Biochemist: The target is a Streptomyces anti-sigma factor antagonist: MSENRTTSGPRPAPSEGGGTTVVALDGEIDMLSVDALAQRLDALTAGPRPDLVLDLRPATFIDCSGLGVLCRARNRTLARRGRLRLVAESTSFARLLRLSGLGGVFEVHRKLP

The starting nanobody, numbered sequentially, is: QVQLVESGGGLVQAGGSLRLSCAASGSILRNNLMGWYRQAPGKQRELVAAINRGGESDYADSVKGRFTISRDNAKNTVYLQMNSLKPGDTAVYYCNLYLIPNGTIDYYWGQGTQVTVSS

The predicted pose of the binder on its target:
């Protein structure tokens, strides 16, 4: 009984089956949208050992304000001994990471793990 | 605290050129990325060009070959030379500075400067 529809508010689970939270980021991730995204990611990284995958493949644009939000989420996740992974295929995103001095900072995959 | 002051915008006929400048005031000792973004009426802000302290740059596909970003690290100033301007380049152009301190990014925006390209 797996449902593929998006549901809000995953329950914190102490069980061994605690799942990875996957968040798809679509559209433009820029200064108009980053505050709401930051609040959402703060909530998803507030608990112990967050396990978060940010899927950037649906995003049509991300600027340095978006990178800032990703860095914040990474820092919060690492502080709580969690894991943050990005899914991205765009060469322009990879170039933006390199230009920003963030090459190798994120765990980046080309497909959902 | 860093402040960004843009200049060089204006009204220009299609095919013409403009050069935008953005000077960062204050002490900037950290590694950084400077760049230009633009926002046309009814559209979201988009990256135009960015350049790091080592001189590596990137451009939006729509401006490649027409725009050139450069910087003067001694003056903490970034420039955008815009040639062969088209009406579709009409937008408010914003200067941006990212300070990259080991995994966190502090960023600053200018007030924006209007570029209007008429036919």
């Amino acid at each position: 009984m797996s449902e593929n529809r998006t549901t809000s508010g995953p329950r914190p689970a102490p069980s061994e089956g605690g799942g990875t939270t996957v968040v798809a980021l679509d559209g433009e991730i820029d200064m108009l949208s980053v505050d709401a995204l930051a609040q959402r990611l703060d909530a998803l990284t507030a608990g112990p050992r967050p396990d978060l995958v940010l899927d950037l493949r649906p995003a049509t644009f991300i600027d340095c304000s978006g990178l800032g939000v990703l860095c914040r989420a990474r820092n919060r996740t690492l502080a709580r001994r969690g894991r943050l992974r990005l899914v991205a295929e765009s060469t322009s995103f990879a170039r933006l990471l390199r230009l920003s001095g963030l090459g190798g900072v994120f765990e980046v995959h080309r497909k959902l793990p | 605290q860093v402040q960004l002051v843009e200049s060089g915008g204006g009204l220009v006929q299609a095919g013409g050129s403009l050069r935008l400048s953005c000077a960062a005031s204050g002490s900037i000792l950290r590694n950084n990325l400077m760049g230009w973004y633009r926002q046309a009426p009814g559209k979201q802000r988009e990256l135009v060009a960015a350049i790091n302290r080592g001189g590596e740059s990137d451009y939006a596909d729509s401006v490649k070959g027409r725009f050139t970003i450069s910087r003067d690290n001694a003056k903490n100033t970034v420039y955008l030379q815009m040639n062969s301007l088209k009406p579709g380049d009409t937008a408010v152009y914003y200067c941006n500075l990212y300070l990259i301190p080991n995994g966190t990014i502090d960023y600053y925006w200018g007030q924006g400067t209007q570029v209007t390209v008429s036919s």

Where is the site?

Structural biologist: It spans helical target residues within C64–N75 and R95–S100, plus loop residues including M31, L32, L102 and V105. All structures and outcomes here are computed predictions, untested by experiment.

Biochemist: The first trial is N96T+Y98L in CDR3. Is it likely to harm binding?

Structural biologist: The starting design has no reliable pose, so neither residue has known contacts. The change is likely neutral, and the pose stays uncertain.

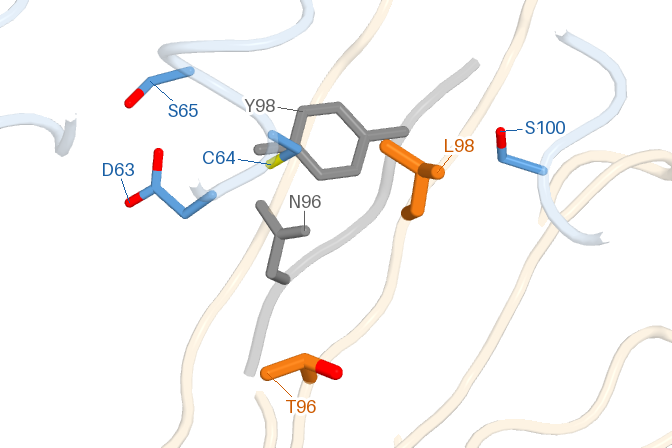
N96T+Y98L near target D63, C64, S65 and S100, with old side chains gray, new ones orange and target residues blue. Dashes in these pictures mark polar contacts in a single prediction; the discussion ignores those that don't recur across predictions.

Biochemist: Does A50S+N52T, at CDR2 positions also without known contacts, strengthen or weaken the complex?

Structural biologist: It is predicted to weaken it. With no dependable pose, I can't say why.

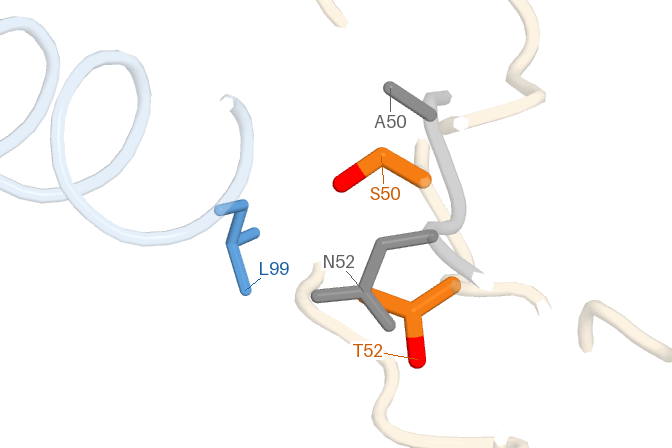
A50S+N52T near target L99.

Biochemist: What happens with E56D+Y107A, shortening side chains in CDR2 and CDR3?

Structural biologist: Predicted binding stays level, and the nanobody still has no settled position.

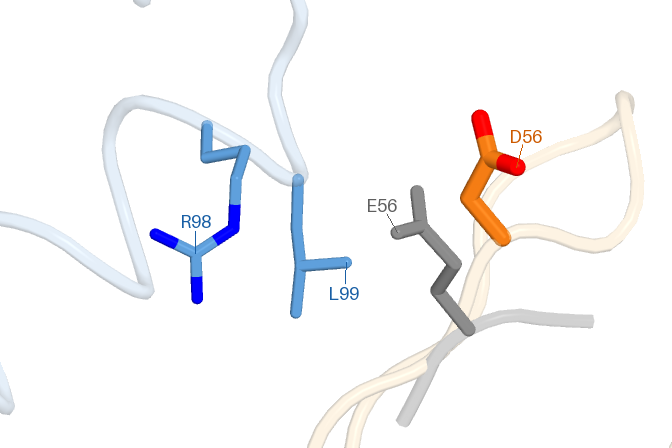
E56D near target R98 and L99.

Biochemist: Is D58S+Y98F, removing a CDR2 charge and a CDR3 hydroxyl, likely to hurt?

Structural biologist: No, it is likely neutral, again without trustworthy contacts before or after.

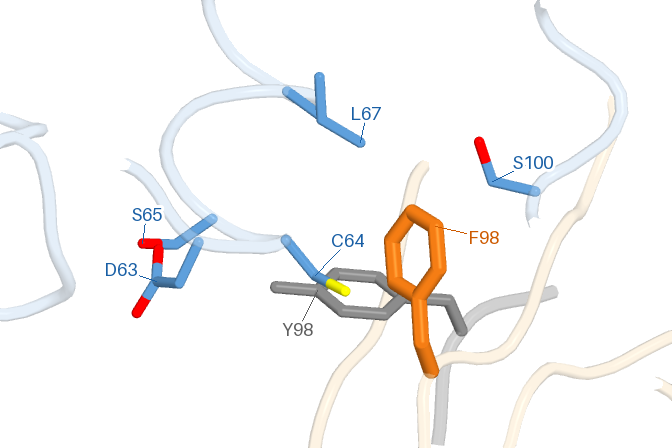
Y98F near target D63, C64 and S65.

Biochemist: Does E56D+S57T+G103Y, which puts a ring into CDR3, strengthen or weaken the complex?

Structural biologist: Neither, in the predictions. The pose remains unresolved, so the starting design is still the best design so far.

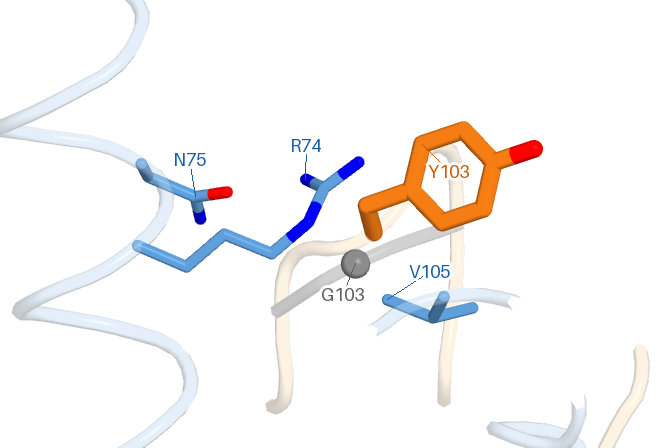
G103Y near target R74, N75 and V105.

Biochemist: What happens to binding with A50D+G103Y+Y107G?

Structural biologist: It probably improves, and all three mutations carry forward. A credible pose appears, with binder Y103 making a backbone hydrogen bond to target N75 and resting against target L102 and V105. Binder D50 grazes target L99, while G107 has no steady partner. The ring plausibly covers a hydrophobic patch, but it brought no gain in the previous combination, so the credit belongs to the set.

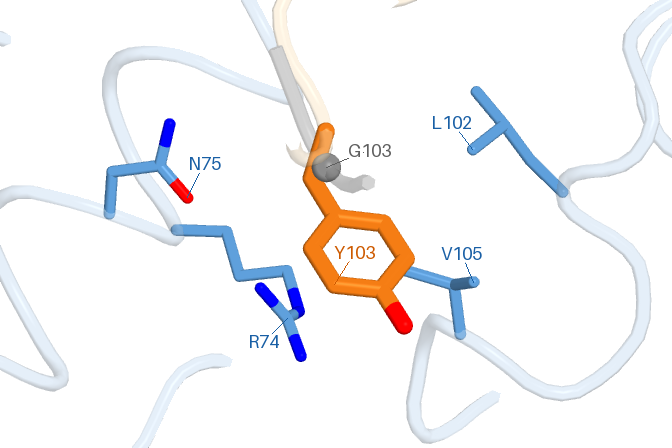
G103Y near target R74, N75, L102 and V105.

Biochemist: Next is N102Y+T104Q, at CDR3 residues that both brush target N75. Is it harmful?

Structural biologist: Yes, likely very harmful compared with the best design so far. The pose becomes unreliable. Larger neighbours may disturb the loop carrying binder Y103.

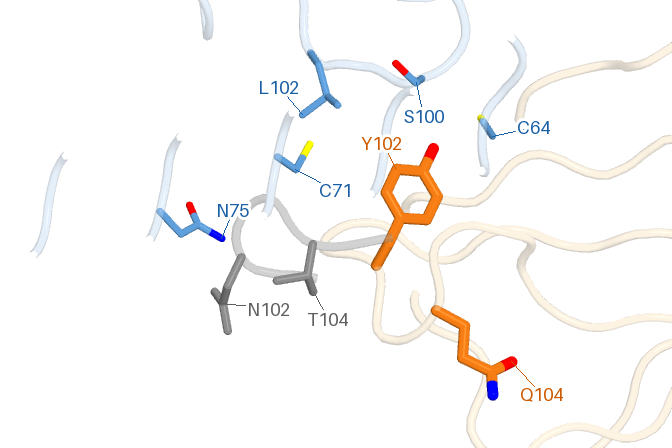
N102Y+T104Q laid onto the earlier pose, near target C71, N75 and L102.

Biochemist: Binder L29 in CDR1 has no steady contact, and S57 only skims target L99. Does L29A+S57T strengthen or weaken the complex?

Structural biologist: It weakens it greatly in the prediction, leaving no clear pose. Such sparse contacts don't explain the loss.

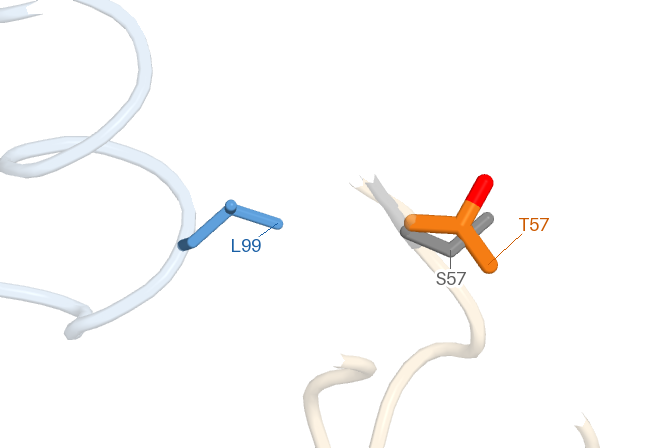
S57T laid onto the earlier pose, near target L99.

Biochemist: What happens with E56D+S57T? Binder E56 forms a salt bridge with target R98, and S57 lightly touches target L99.

Structural biologist: Binding probably deteriorates, and the pose is uncertain. Aspartate keeps the charge but shortens the reach, and threonine adds a branch. This pair might also have masked a benefit when it accompanied G103Y.

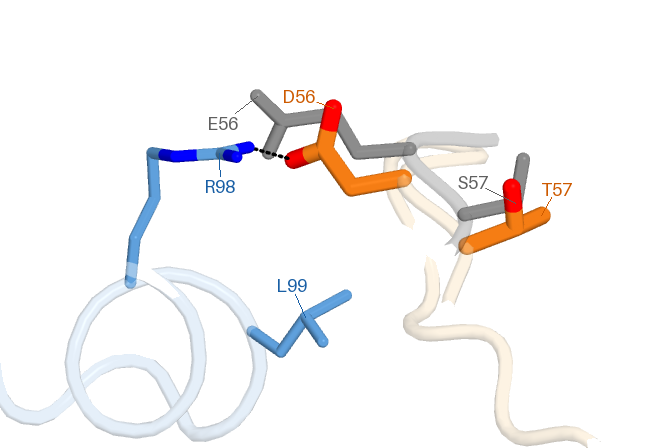
E56D+S57T near target R98 and L99.

Biochemist: Is S57I+Y98F likely to be harmful? Binder S57 has that light contact, and Y98 lies against target C64.

Structural biologist: Yes, likely severely, with no convincing pose. Every branched replacement for S57 in the docked design has come with a loss, so branching may distort CDR2. It is never tried alone, though, and the missing tyrosine hydroxyl could matter too.

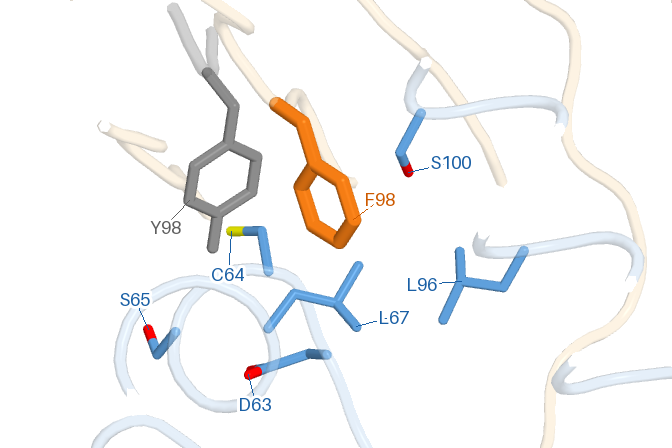
Y98F near target C64, L67 and S100.

Biochemist: Binder I100 nestles against target S100 and L102, and binder N102 grazes target N75. Does I100V+N102D strengthen or weaken the complex?

Structural biologist: It is predicted to weaken it sharply, and the pose is lost. Valine may underfill the contact, or the new charge may be unwelcome.

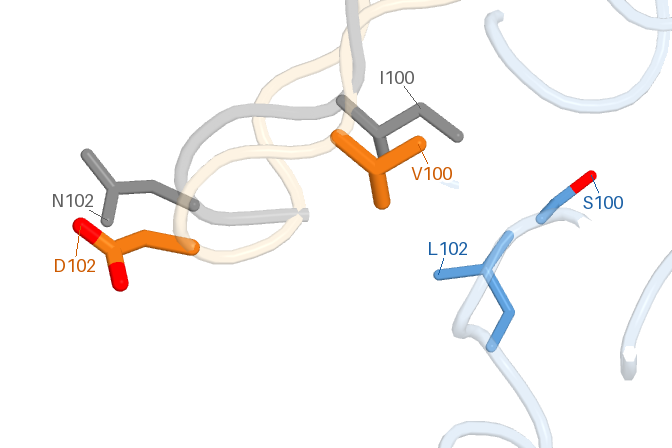
I100V+N102D near target S100 and L102.

Biochemist: What happens with Y103D+I105Y? Binder Y103 contacts target N75, L102 and V105, while binder I105 sits on target C64, L67, G68 and C71.

Structural biologist: Binding probably deteriorates badly, with no reliable pose. Aspartate is a poor match for a hydrophobic patch. Target G68, lacking a side chain, presumably leaves a shallow hollow that suits isoleucine but may not hold tyrosine.

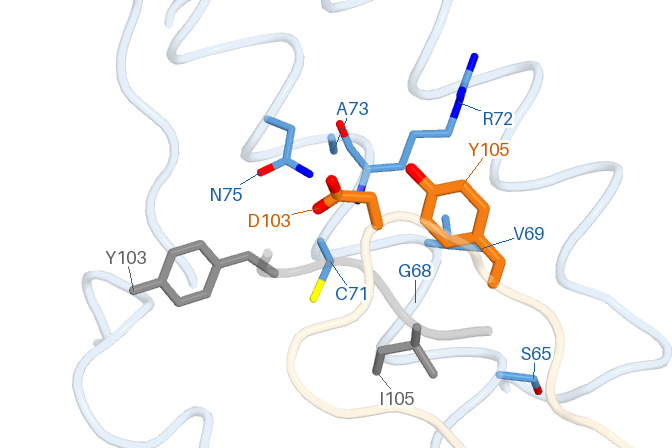
Y103D+I105Y laid onto the earlier pose, near target G68, C71 and N75.

Biochemist: Binder L33 and N52 both press on target L99, and N52 hydrogen-bonds to its backbone. Is L33V+N52R likely to hurt?

Structural biologist: Yes, a large loss is predicted, and the pose becomes doubtful. Valine may fall short, while arginine may be too long for that hydrogen bond and brings positive charge near target R98.

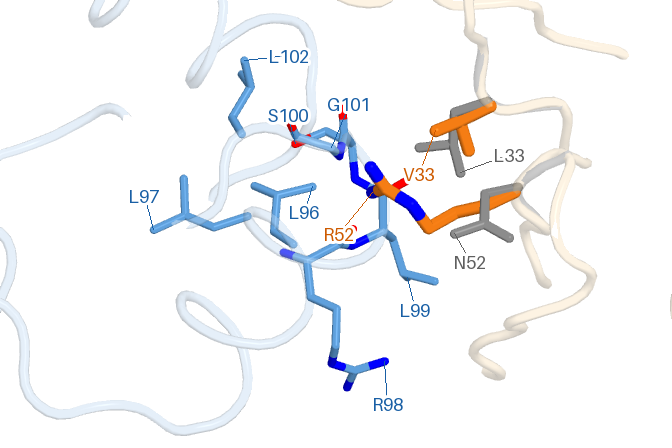
L33V+N52R laid onto the earlier pose, near target R98, L99 and S100.

Biochemist: Binder D58 leans on target R95 and forms a salt bridge with it, and I105 covers the helix around target G68. Does D58N+I105P strengthen or weaken the complex?

Structural biologist: It weakens the modelled complex greatly, leaving no dependable pose. Asparagine cannot make the salt bridge, and proline constrains the backbone while offering less packing surface. Either could be responsible.

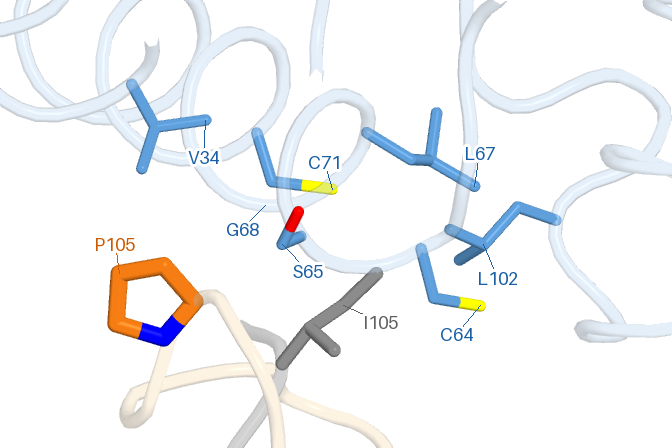
I105P laid onto the earlier pose, near target C64, L67, G68 and C71.

Biochemist: What happens with L33P+Y98M, at the binder residues touching target L99 and C64, respectively?

Structural biologist: Binding probably deteriorates steeply, and the pose is again unclear. Proline may reshape CDR1, and flexible methionine may substitute poorly for a flat ring.

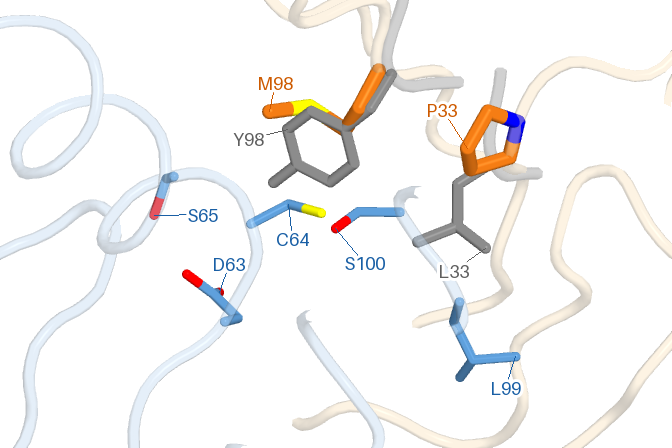
L33P+Y98M laid onto the earlier pose, near target C64, L99 and S100.

Biochemist: Is L29A+L33I likely to be harmful? Binder L29 has no steady partner, and L33 rests on target L99.

Structural biologist: No, likely beneficial, and this becomes the best design so far. Binder I33 reaches target S100 as well as L99, while A29 stays out of contact. Isoleucine keeps leucine's size, and its different branching may fit better. L29A is evidently tolerable here, which points toward S57T in their earlier pairing.

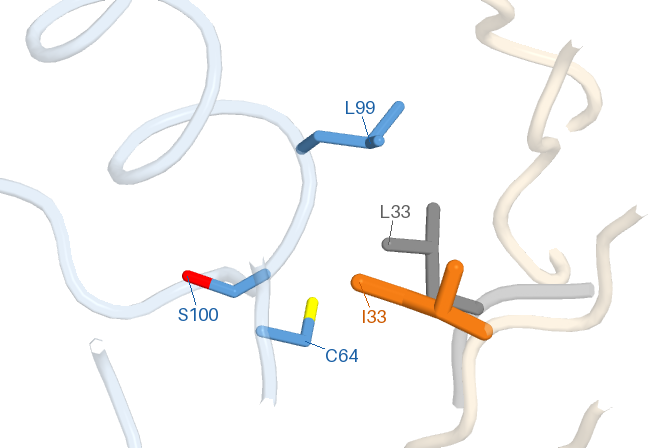
L33I near target C64, L99 and S100.

Biochemist: In CDR2, D50 just reaches target L99 and I51 has no steady contact. Does D50A+I51R strengthen or weaken the complex?

Structural biologist: It is predicted to strengthen it, and both mutations are kept. The restored A50 still only grazes target L99, R51 finds no steady partner, and binder S57 loses a backbone hydrogen bond to target R95. The contacts don't explain the gain, though removing a charge beside a leucine might help.

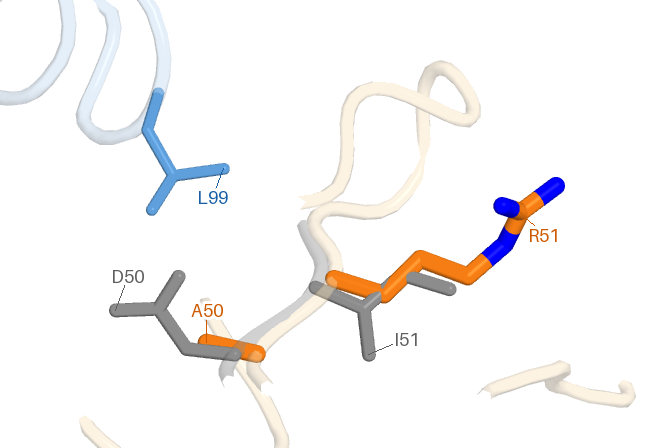
D50A+I51R near target L99.

Biochemist: What happens with E56V+L99D? Binder E56 now only brushes target R98 and L99, and the binder's own L99, in CDR3, has no steady contact.

Structural biologist: Binding probably improves, giving a new best design so far. Binder V56 packs against target R98 and L99, while D99 makes no steady contact. Valine plausibly suits the leucine and the arginine's hydrocarbon stem, although L99D may contribute indirectly.

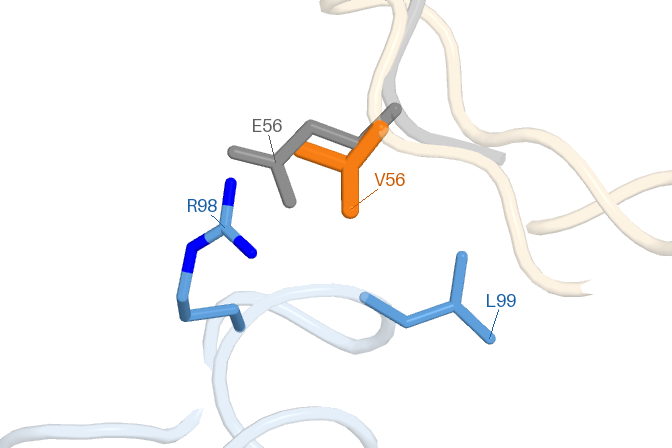
E56V near target R98 and L99.

Biochemist: Is I33L+V56E likely to hurt? Binder I33 touches target L99 and S100, and V56 touches target R98 and L99.

Structural biologist: Yes, likely harmful. Binder L33 keeps target L99 but loses S100. Binder E56 packs and forms a salt bridge with target R98, but loses L99. The salt bridge apparently doesn't repay the lost packing, though the two mutations can't be separated.

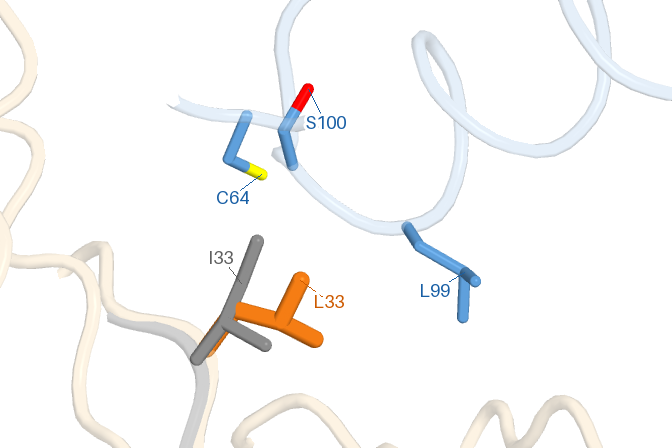
I33L near target C64, L99 and S100.

Biochemist: Which design is best overall?

Structural biologist: The one carrying L29A+L33I+I51R+E56V+L99D+G103Y+Y107G. It has a confident interface and is predicted to bind far better than the start: QVQLVESGGGLVQAGGSLRLSCAASGSIARNNIMGWYRQAPGKQRELVAARNRGGVSDYADSVKGRFTISRDNAKNTVYLQMNSLKPGDTAVYYCNLYDIPNYTIDGYWGQGTQVTVSS

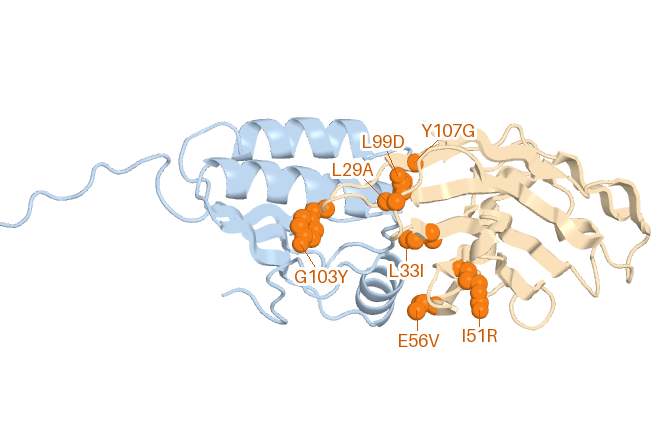
The final complex, target pale blue and binder pale orange, with side chains that differ from the start as orange spheres.

Biochemist: So what does this target want from a binder?

Structural biologist: The predictions favor close hydrophobic packing on two neighbouring surfaces. Around target R98–S100, that means isoleucine at binder 33 and valine at 56. Binder N31 and N52 add hydrogen bonds to the backbone of target S100 and L99, respectively, and an acidic D58 pairs with target R95.

On the other surface, CDR3 supplies aromatic and aliphatic side chains: Y98 on target C64, I100 on target S100 and L102, Y103 on target V105 with a backbone hydrogen bond to N75, and I105 across target L67, G68, C71 and L102. Framework Q44 and W109 rest on target L32 and M31, respectively.

The predictions disfavor branching at binder 57, shrinking 33 or 100, arginine at 52, aspartate at 103, and tyrosine or proline at 105. They also argue against altering N102 or T104, neutralizing D58, or trading packing at 56 for a salt bridge. Every trial combines mutations, so each preference at a single position remains an inference.